# A nanobody against a TlpA family disulfide reductase

A glutamate near the C terminus of the target, a TlpA family protein disulfide reductase from Myxococcia, sits where the nanobody's CDR2 and CDR3 meet. Every structure and binding effect described here comes from computation, not experiment.

Target sequence: MLLVILVHGLHAGWCTYCKQQAAGMEAMYQNYKQQGLRILLVLFEDEQGSSDHDKLLEYTCSYRDRYGMTFTLAIDPGAEVMDQFFRPTEAGTPLNMLLDKDMTIRFKLEGVIPETLEGNIEALLSEG

Starting nanobody: EVQLVESGGGLVQAGGSLRLSCVASGIGANLNSMAWYRQPPGNERDWVATIYKDTTVYADSVKGRFTVSRDNAKNTLYLQMNSLEPEDTATYYCWDFYKYIWGQGTLVTVSS

In silico complex, binder last:
């Protein structure tokens, strides 16, 4: 089973590429989930750049509904947990971290590179 | 260079139907990774539907009313819109999310 962890930095209007990736994420999940793909999407700021827990949670629920997401979403206010795995900046979002079945980080992809993300997902799925 | 051209928009009364077309042209054009967006007047673009390979997903607001299909021989993506409501009024865009290319948009106006 492959777990893909995606981190979006959501600031008021600034992360257009995060929203563009979001439009394709559910379809990719549905296409690969029977092969073992799992997705965890983590948000750490709302559209206005707030890391307030309740505001971010509310925004994340609306984000899930907006894009019809059926995989798991979570919040990491201020990116305190995710900073331990990489050094994301607002310029580096969306960030995609791909883990194998042993929870080893195999790839860290900064920015929107959809063809590279798909290829790495398929490569990891073929190992299992 | 890939280009996307939408058509089929217009004025329709609530409860009516329209079919939008998005023709992809140019070297490397394909319809494997496409989305429909809409921009209501004075608002940001909202995601409507995505087709990725053989999987199609829809925004909750359009499920059961809108259907995405494609004709690969004509390099054309379709959005069939049924049971239209005034809230569906928007400029509709097709979008290639691998190449990050937008069409110019086609206006749909739904009158009450």
């Amino acid at each position: 089973m492959l777990l893909v962890i995606l981190v979006h930095g959501l600031h008021a209007g600034w992360c257009t590429y995060c929203k563009q990736q979001a439009a394709g994420m559910e379809a990719m999940y549905q296409n690969y989930k029977q092969q073992g793909l799992r997705i965890l999407l983590v948000l750490f700021e709302d559209e206005q750049g707030s890391s307030d827990h309740d505001k971010l949670l509310e925004y994340t629920c609306s984000y899930r509904d907006r894009y019809g997401m059926t995989f798991t979403l979570a919040i990491d206010p201020g990116a305190e947990v995710m900073d331990q795995f990489f050094r994301p900046t607002e310029a580096g979002t969306p960030l995609n971290m791909l883990l194998d079945k042993d929870m080893t980080i195999r790839f860290k992809l900064e920015g929107v590179i959809p063809e590279t993300l798909e290829g790495n997902i398929e490569a990891l799925l073929s190992e299992g | 260079e890939v280009q996307l051209v939408e058509s089929g928009g217009g004025l329709v009364q609530a409860g009516g139907s329209l079919r939008l077309s998005c023709v992809a042209s140019g070297i490397g054009a394909n319809l494997n990774s496409m989305a429909w967006y809409r921009q209501p007047p004075g608002n940001e673009r909202d995601w409507v539907a995505t087709i990725y390979k053989d999987t199609t997903v829809y925004a909750d607001s359009v499920k059961g009313r809108f259907t995405v299909s494609r004709d690969n021989a004509k390099n054309t993506l379709y959005l069939q819109m049924n049971s239209l409501e005034p809230e569906d009024t928007a400029t509709y865009y097709c979008w290639d999310f691998y190449k990050y290319i937008w069409g110019q948009g086609t206006l749909v106006t739904v009158s009450s």

With each chain numbered sequentially, that glutamate is E118. It belongs to an acidic patch with E115 and E122, beside a helix that presents the small residues A23, G24 and A27. Each design mutates the parent, meaning the best nanobody so far, and is compared with it.

## 1. Y100L

Y100, in CDR3, packs against target Y17, Q20 and V112. With leucine there, predicted binding is essentially unchanged, and the parent stays. Leucine keeps V112 and trades the other partners for P114, so a ring seems dispensable.

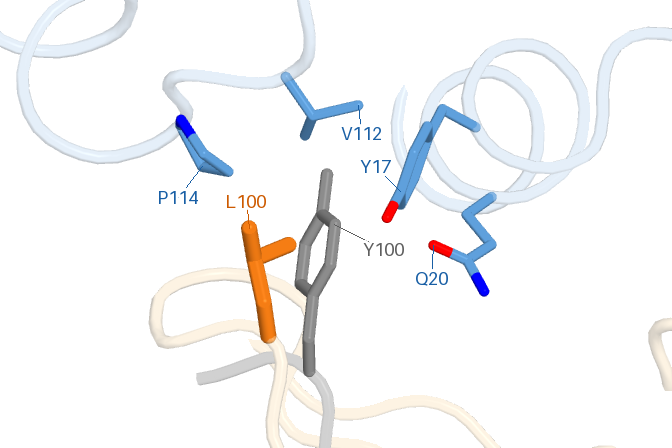
Y100L near target Y17, Q20, V112 and P114, with the old side chain gray, the new one orange and target residues blue. Here and below, any dashes link polar atoms that lie close in one sampled model; the discussion ignores those that don't recur across predictions.

## 2. W95Y

CDR3's W95 rests on target Q20. Tyrosine is predicted to weaken binding, and the model gives no reliable pose. The broad indole may cover the glutamine better than a single ring can.

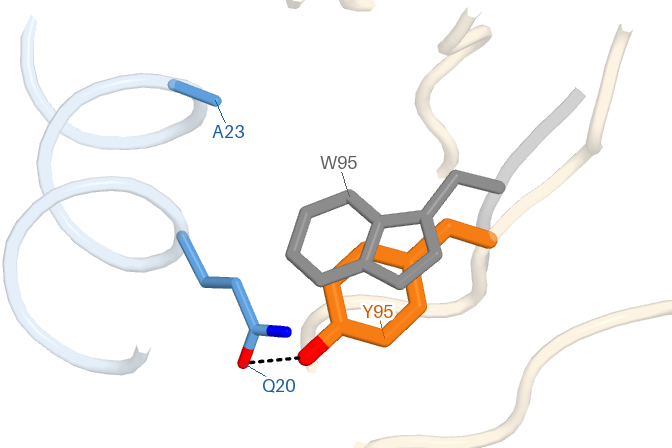
W95Y beside target Q20 and A23.

## 3. T50L/V57L

In CDR2, T50 hydrogen-bonds to the backbone of target A23, while V57 packs against E26 and A27. The pair is predicted to be severely damaging and leaves the pose uncertain. Lost hydrogen bonding or crowding against the helix could be responsible, but this design cannot separate the mutations.

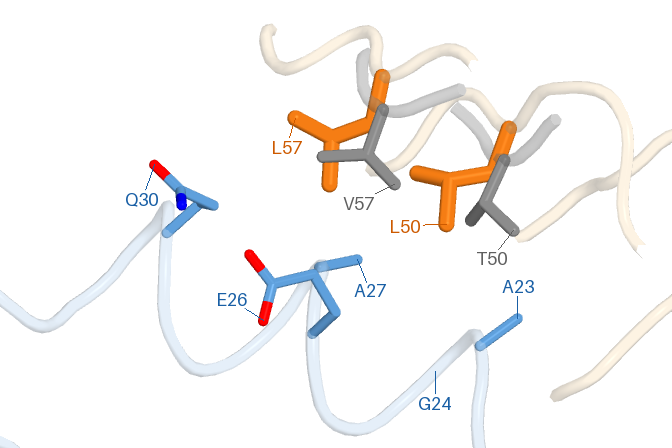
T50L/V57L along target A23, G24, E26, A27 and Q30.

## 4. Y52K/Y100F

Y52 of CDR2 nestles among target A27, M28, N31, Y32 and E118, hydrogen-bonding to the last two; Y100 touches Y17, Q20 and V112. Predicted binding is much weaker, with no dependable pose. Since position 100 accepts leucine, suspicion falls on Y52K.

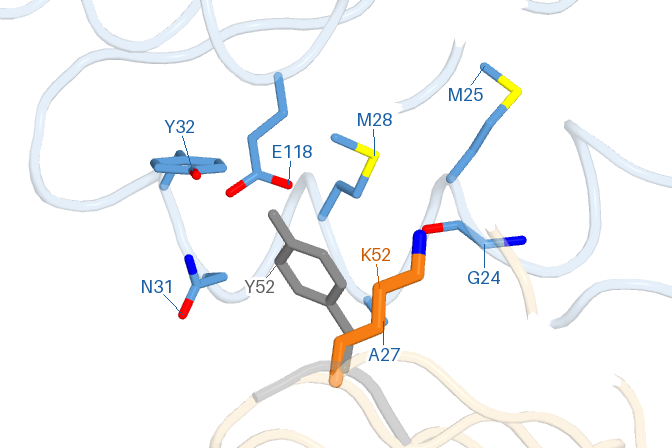
Y52K, laid onto the parent's pose, among target A27, M28, N31, Y32 and E118.

## 5. T50E

Here the threonine bonded to the target's A23 backbone becomes glutamate. The design is inferior by the score and cannot be placed confidently. A carboxylate cannot donate a hydrogen bond as a hydroxyl does, and it is probably too large for this spot.

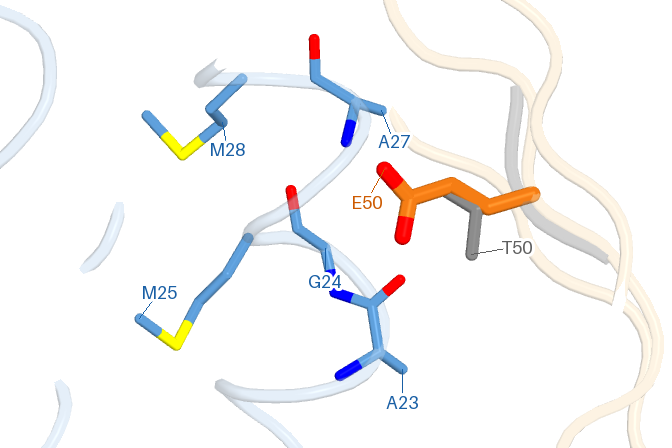
T50E, laid onto the parent's pose, near target A23, G24 and A27.

## 6. K53S/T55Y

In CDR2, K53 forms salt bridges with target E118 and E122 and a hydrogen bond with Y32, and T55 lies on A27 and Q30. Together the mutations are predicted to weaken binding sharply, and no clear pose emerges. Serine gives up charge pairing while tyrosine adds bulk against the helix; either could matter.

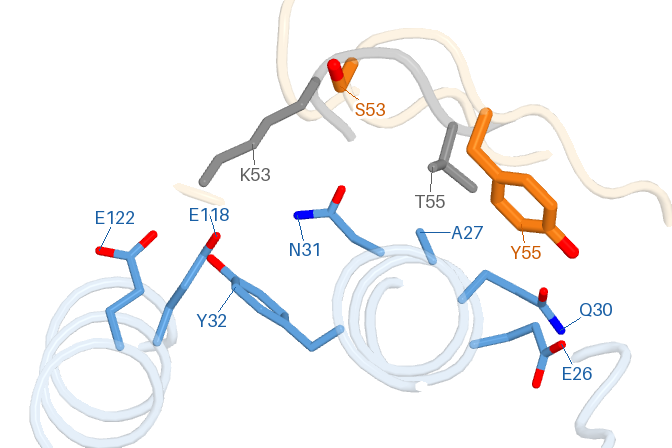
K53S/T55Y with target A27, Q30, Y32, E118 and E122.

## 7. F97H

F97, in CDR3, lies over target G24. Histidine is predicted to be tolerated, without gain, so it is not adopted. It only grazes Q20, G24 and P114, and the nanobody's Y37 loses contact with target A23. Apparently neither the phenyl ring's packing nor that framework contact contributes much.

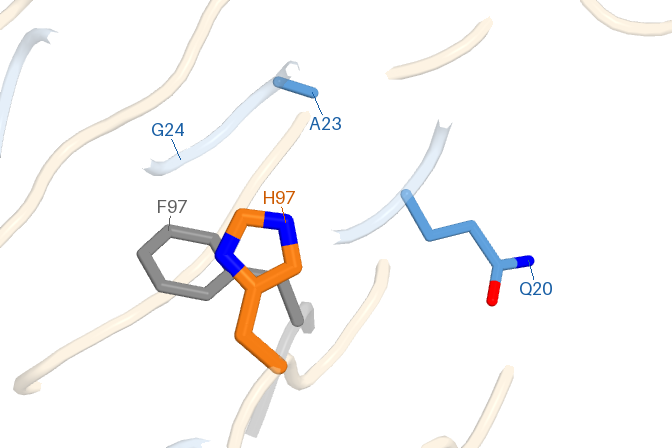
F97H near target Q20, A23 and G24.

## 8. Y52K

This time lysine alone replaces the tyrosine that packs around target M28 and bonds to Y32 and E118. Predicted binding is far weaker and the pose unresolved, enough to account for design 4. Lysine might pair with E118, but a flexible chain probably cannot reproduce the ring's fit.

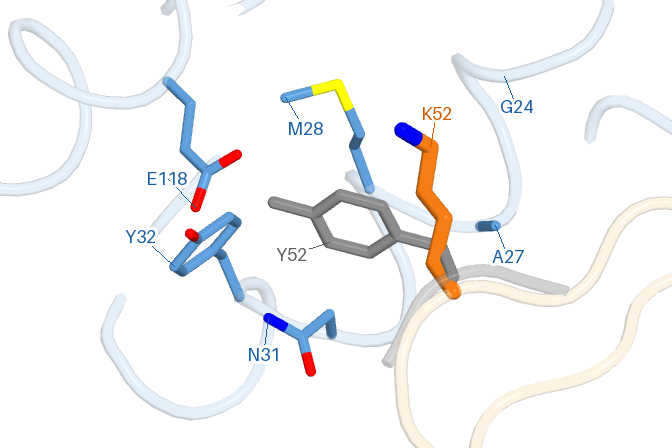
Y52K, laid onto the parent's pose, facing target M28, Y32 and E118.

## 9. Y98R

Y98 of CDR3 packs against target P114, E115 and E118. Arginine is predicted to be highly damaging, and no trustworthy pose is found. Although the glutamates invite a positive charge, the position seems to depend on a flat ring lying across them and the proline.

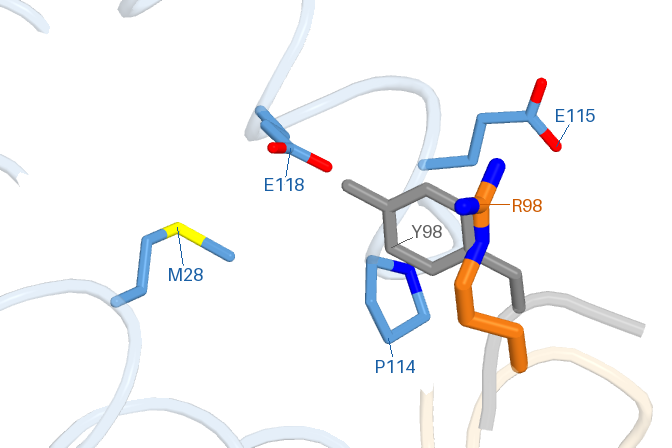
Y98R beside target P114, E115 and E118.

## 10. Y98A

Alanine removes the same ring from target P114, E115 and E118. Predicted binding is weaker, again without a settled pose. This suggests the ring itself contributes. The penalty is smaller than with arginine, so a long charged chain may carry an extra cost.

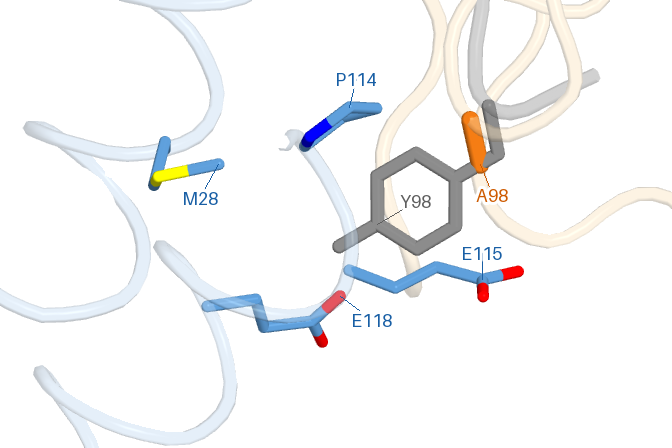
Y98A with target M28, P114, E115 and E118.

## 11. T50L

Leucine now replaces T50, the partner of the target's A23 backbone, with nothing else changed. The design is far inferior by the score, and its placement is uncertain. This mutation suffices to explain design 3. Like glutamate, leucine is larger and lacks a hydroxyl, which points to a tight site suited to a small hydrogen-bond donor.

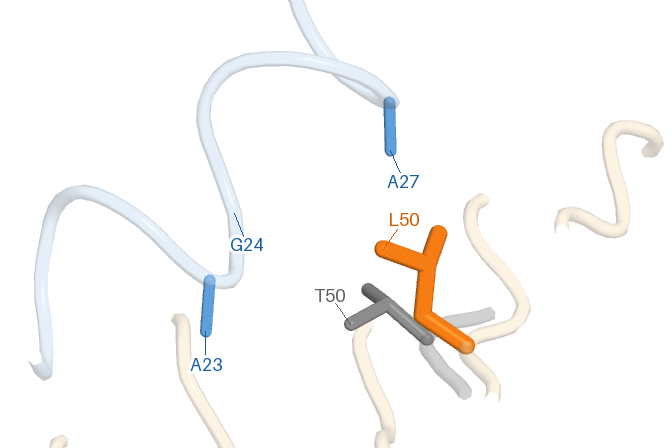
T50L against target A23, G24 and A27.

## 12. V57R/Y98K

V57 sits on target E26 and A27, and Y98 on P114, E115 and E118. The double mutation is predicted to weaken binding greatly, with no convincing pose. Placing cations near glutamates again fails to pay off. Losing Y98 is a plausible cause, leaving the effect of V57R unknown.

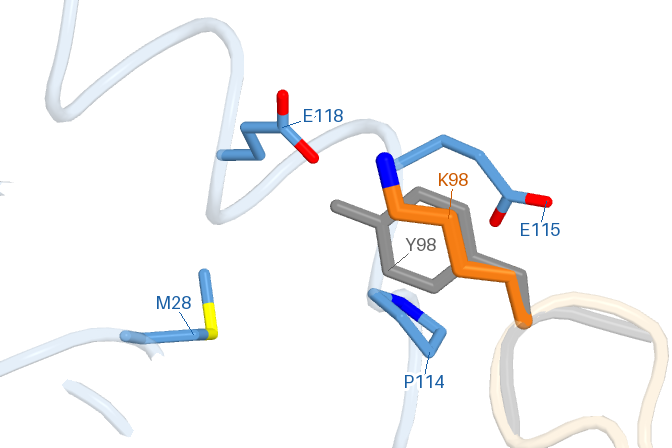
Y98K, laid onto the parent's pose, near target P114, E115 and E118.

## 13. V57Y

Tyrosine takes the place of the valine touching target E26 and A27. Predicted binding is much weaker, and the complex has no well-defined pose. There may be room only for a compact side chain, consistent with the leucine and arginine designs, though each of those carried a second mutation.

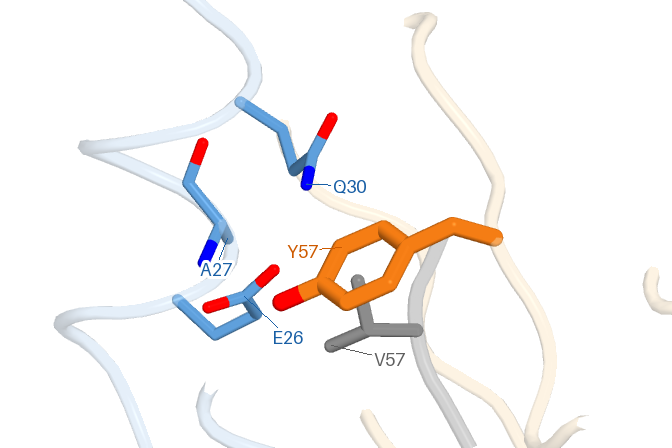
V57Y over target E26, A27 and Q30.

## 14. F97H/Y100T

Two CDR3 rings change: F97 over target G24, and Y100 against Y17, Q20 and V112. The combination is predicted to be neutral, and the parent is retained. H97 skims Q20, A23, G24 and P114, T100 only brushes P114, and nanobody Y37 again leaves A23. Giving up so much packing at no evident cost suggests both positions are peripheral.

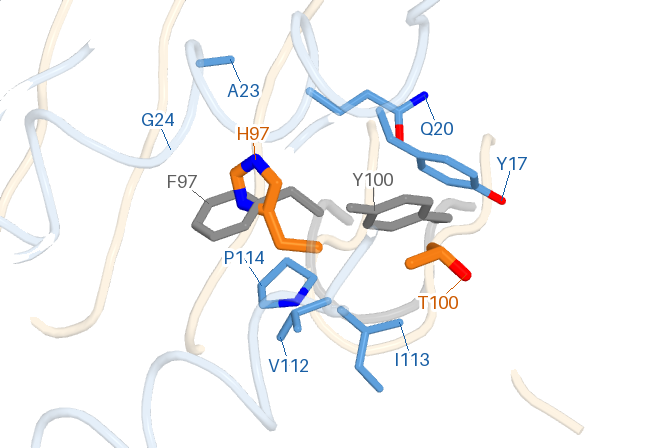
F97H/Y100T near target Y17, Q20, G24, V112 and P114.

## 15. L31T/T55V

The nanobody's L31, in CDR1, has no persistent target contact, while T55 packs on target A27 and Q30. The pair is predicted to strengthen binding greatly and becomes the parent. T31 also makes no stable contact, and V55 packs against target A27 and N31. Valine keeps threonine's shape but swaps the hydroxyl for a methyl, which may suit the alanine. L31T could act indirectly through loop conformation, so neither mutation can claim the gain alone.

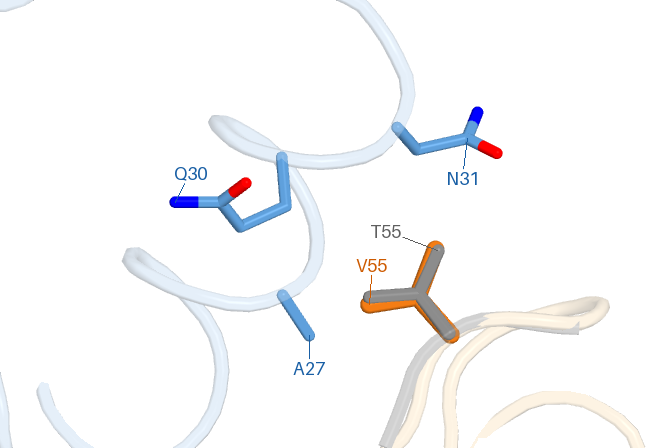
T55V against target A27, Q30 and N31.

## 16. F97S

In the new parent, serine replaces the phenylalanine over target G24. It is predicted to be advantageous and is carried forward. S97 makes only glancing contact with P114, so new packing at this position does not explain the gain. Removing the ring, which histidine only replaces with another, may let neighboring residues settle better.

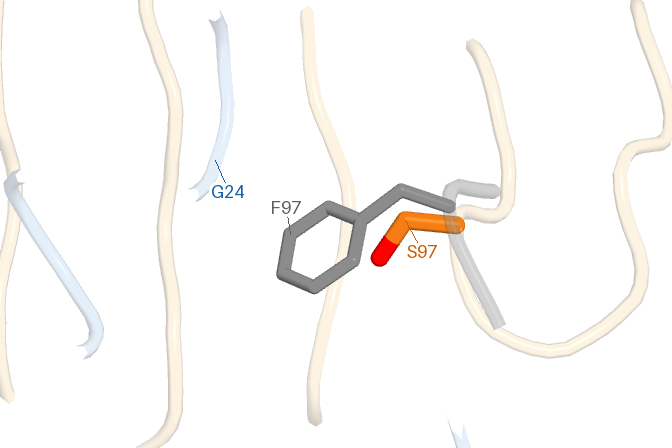
F97S beside target G24.

## 17. Y52L/S97T

Y52 packs among target A27, M28, N31, Y32 and E118, with hydrogen bonds to the last two, whereas S97 just grazes P114. Predicted binding is far weaker, no firm pose is obtained, and the parent stands. Given the lysine result, losing Y52's ring and hydroxyl is the likelier cause, although S97T is never tested alone.

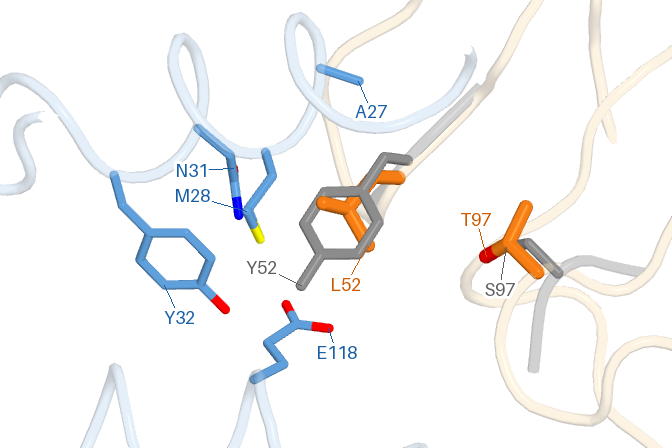
Y52L/S97T with target A27, M28, N31, Y32 and E118.

## The resulting nanobody

Design 16, carrying L31T/T55V/F97S, is the best overall and far superior to the start by the score, with a moderately confident interface.

Final sequence: EVQLVESGGGLVQAGGSLRLSCVASGIGANTNSMAWYRQPPGNERDWVATIYKDVTVYADSVKGRFTVSRDNAKNTLYLQMNSLEPEDTATYYCWDSYKYIWGQGTLVTVSS

In this model, nanobody Y98 gains a hydrogen bond to target E118, while nanobody K99 and D46 form new salt bridges with target E115 and R66, respectively. None of these can be assigned to a single mutation.

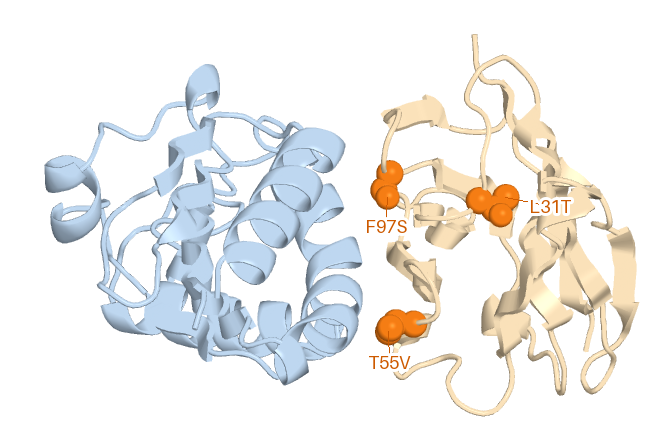
The final complex, with the target pale blue, the nanobody pale orange and the side chains that differ from the start as orange spheres.

## What this target wants

The predictions favor a nanobody built around tyrosines at 52 and 98, which both reach target E118, and a tryptophan at 95 covering Q20. Along the target's A23–A27 helix they favor compact side chains: threonine at 50 for the backbone hydrogen bond, valine at 57, and valine at 55, whose benefit is seen only together with threonine at 31. K53 pairs with target E118 and E122 and looks worth keeping, though it is never mutated alone. Position 97 does best with a small serine, and 100 tolerates smaller residues.

The predictions argue against adding bulk at 50 or 57, and against trading either interface tyrosine at 52 or 98 for a positive charge simply because the target is acidic nearby.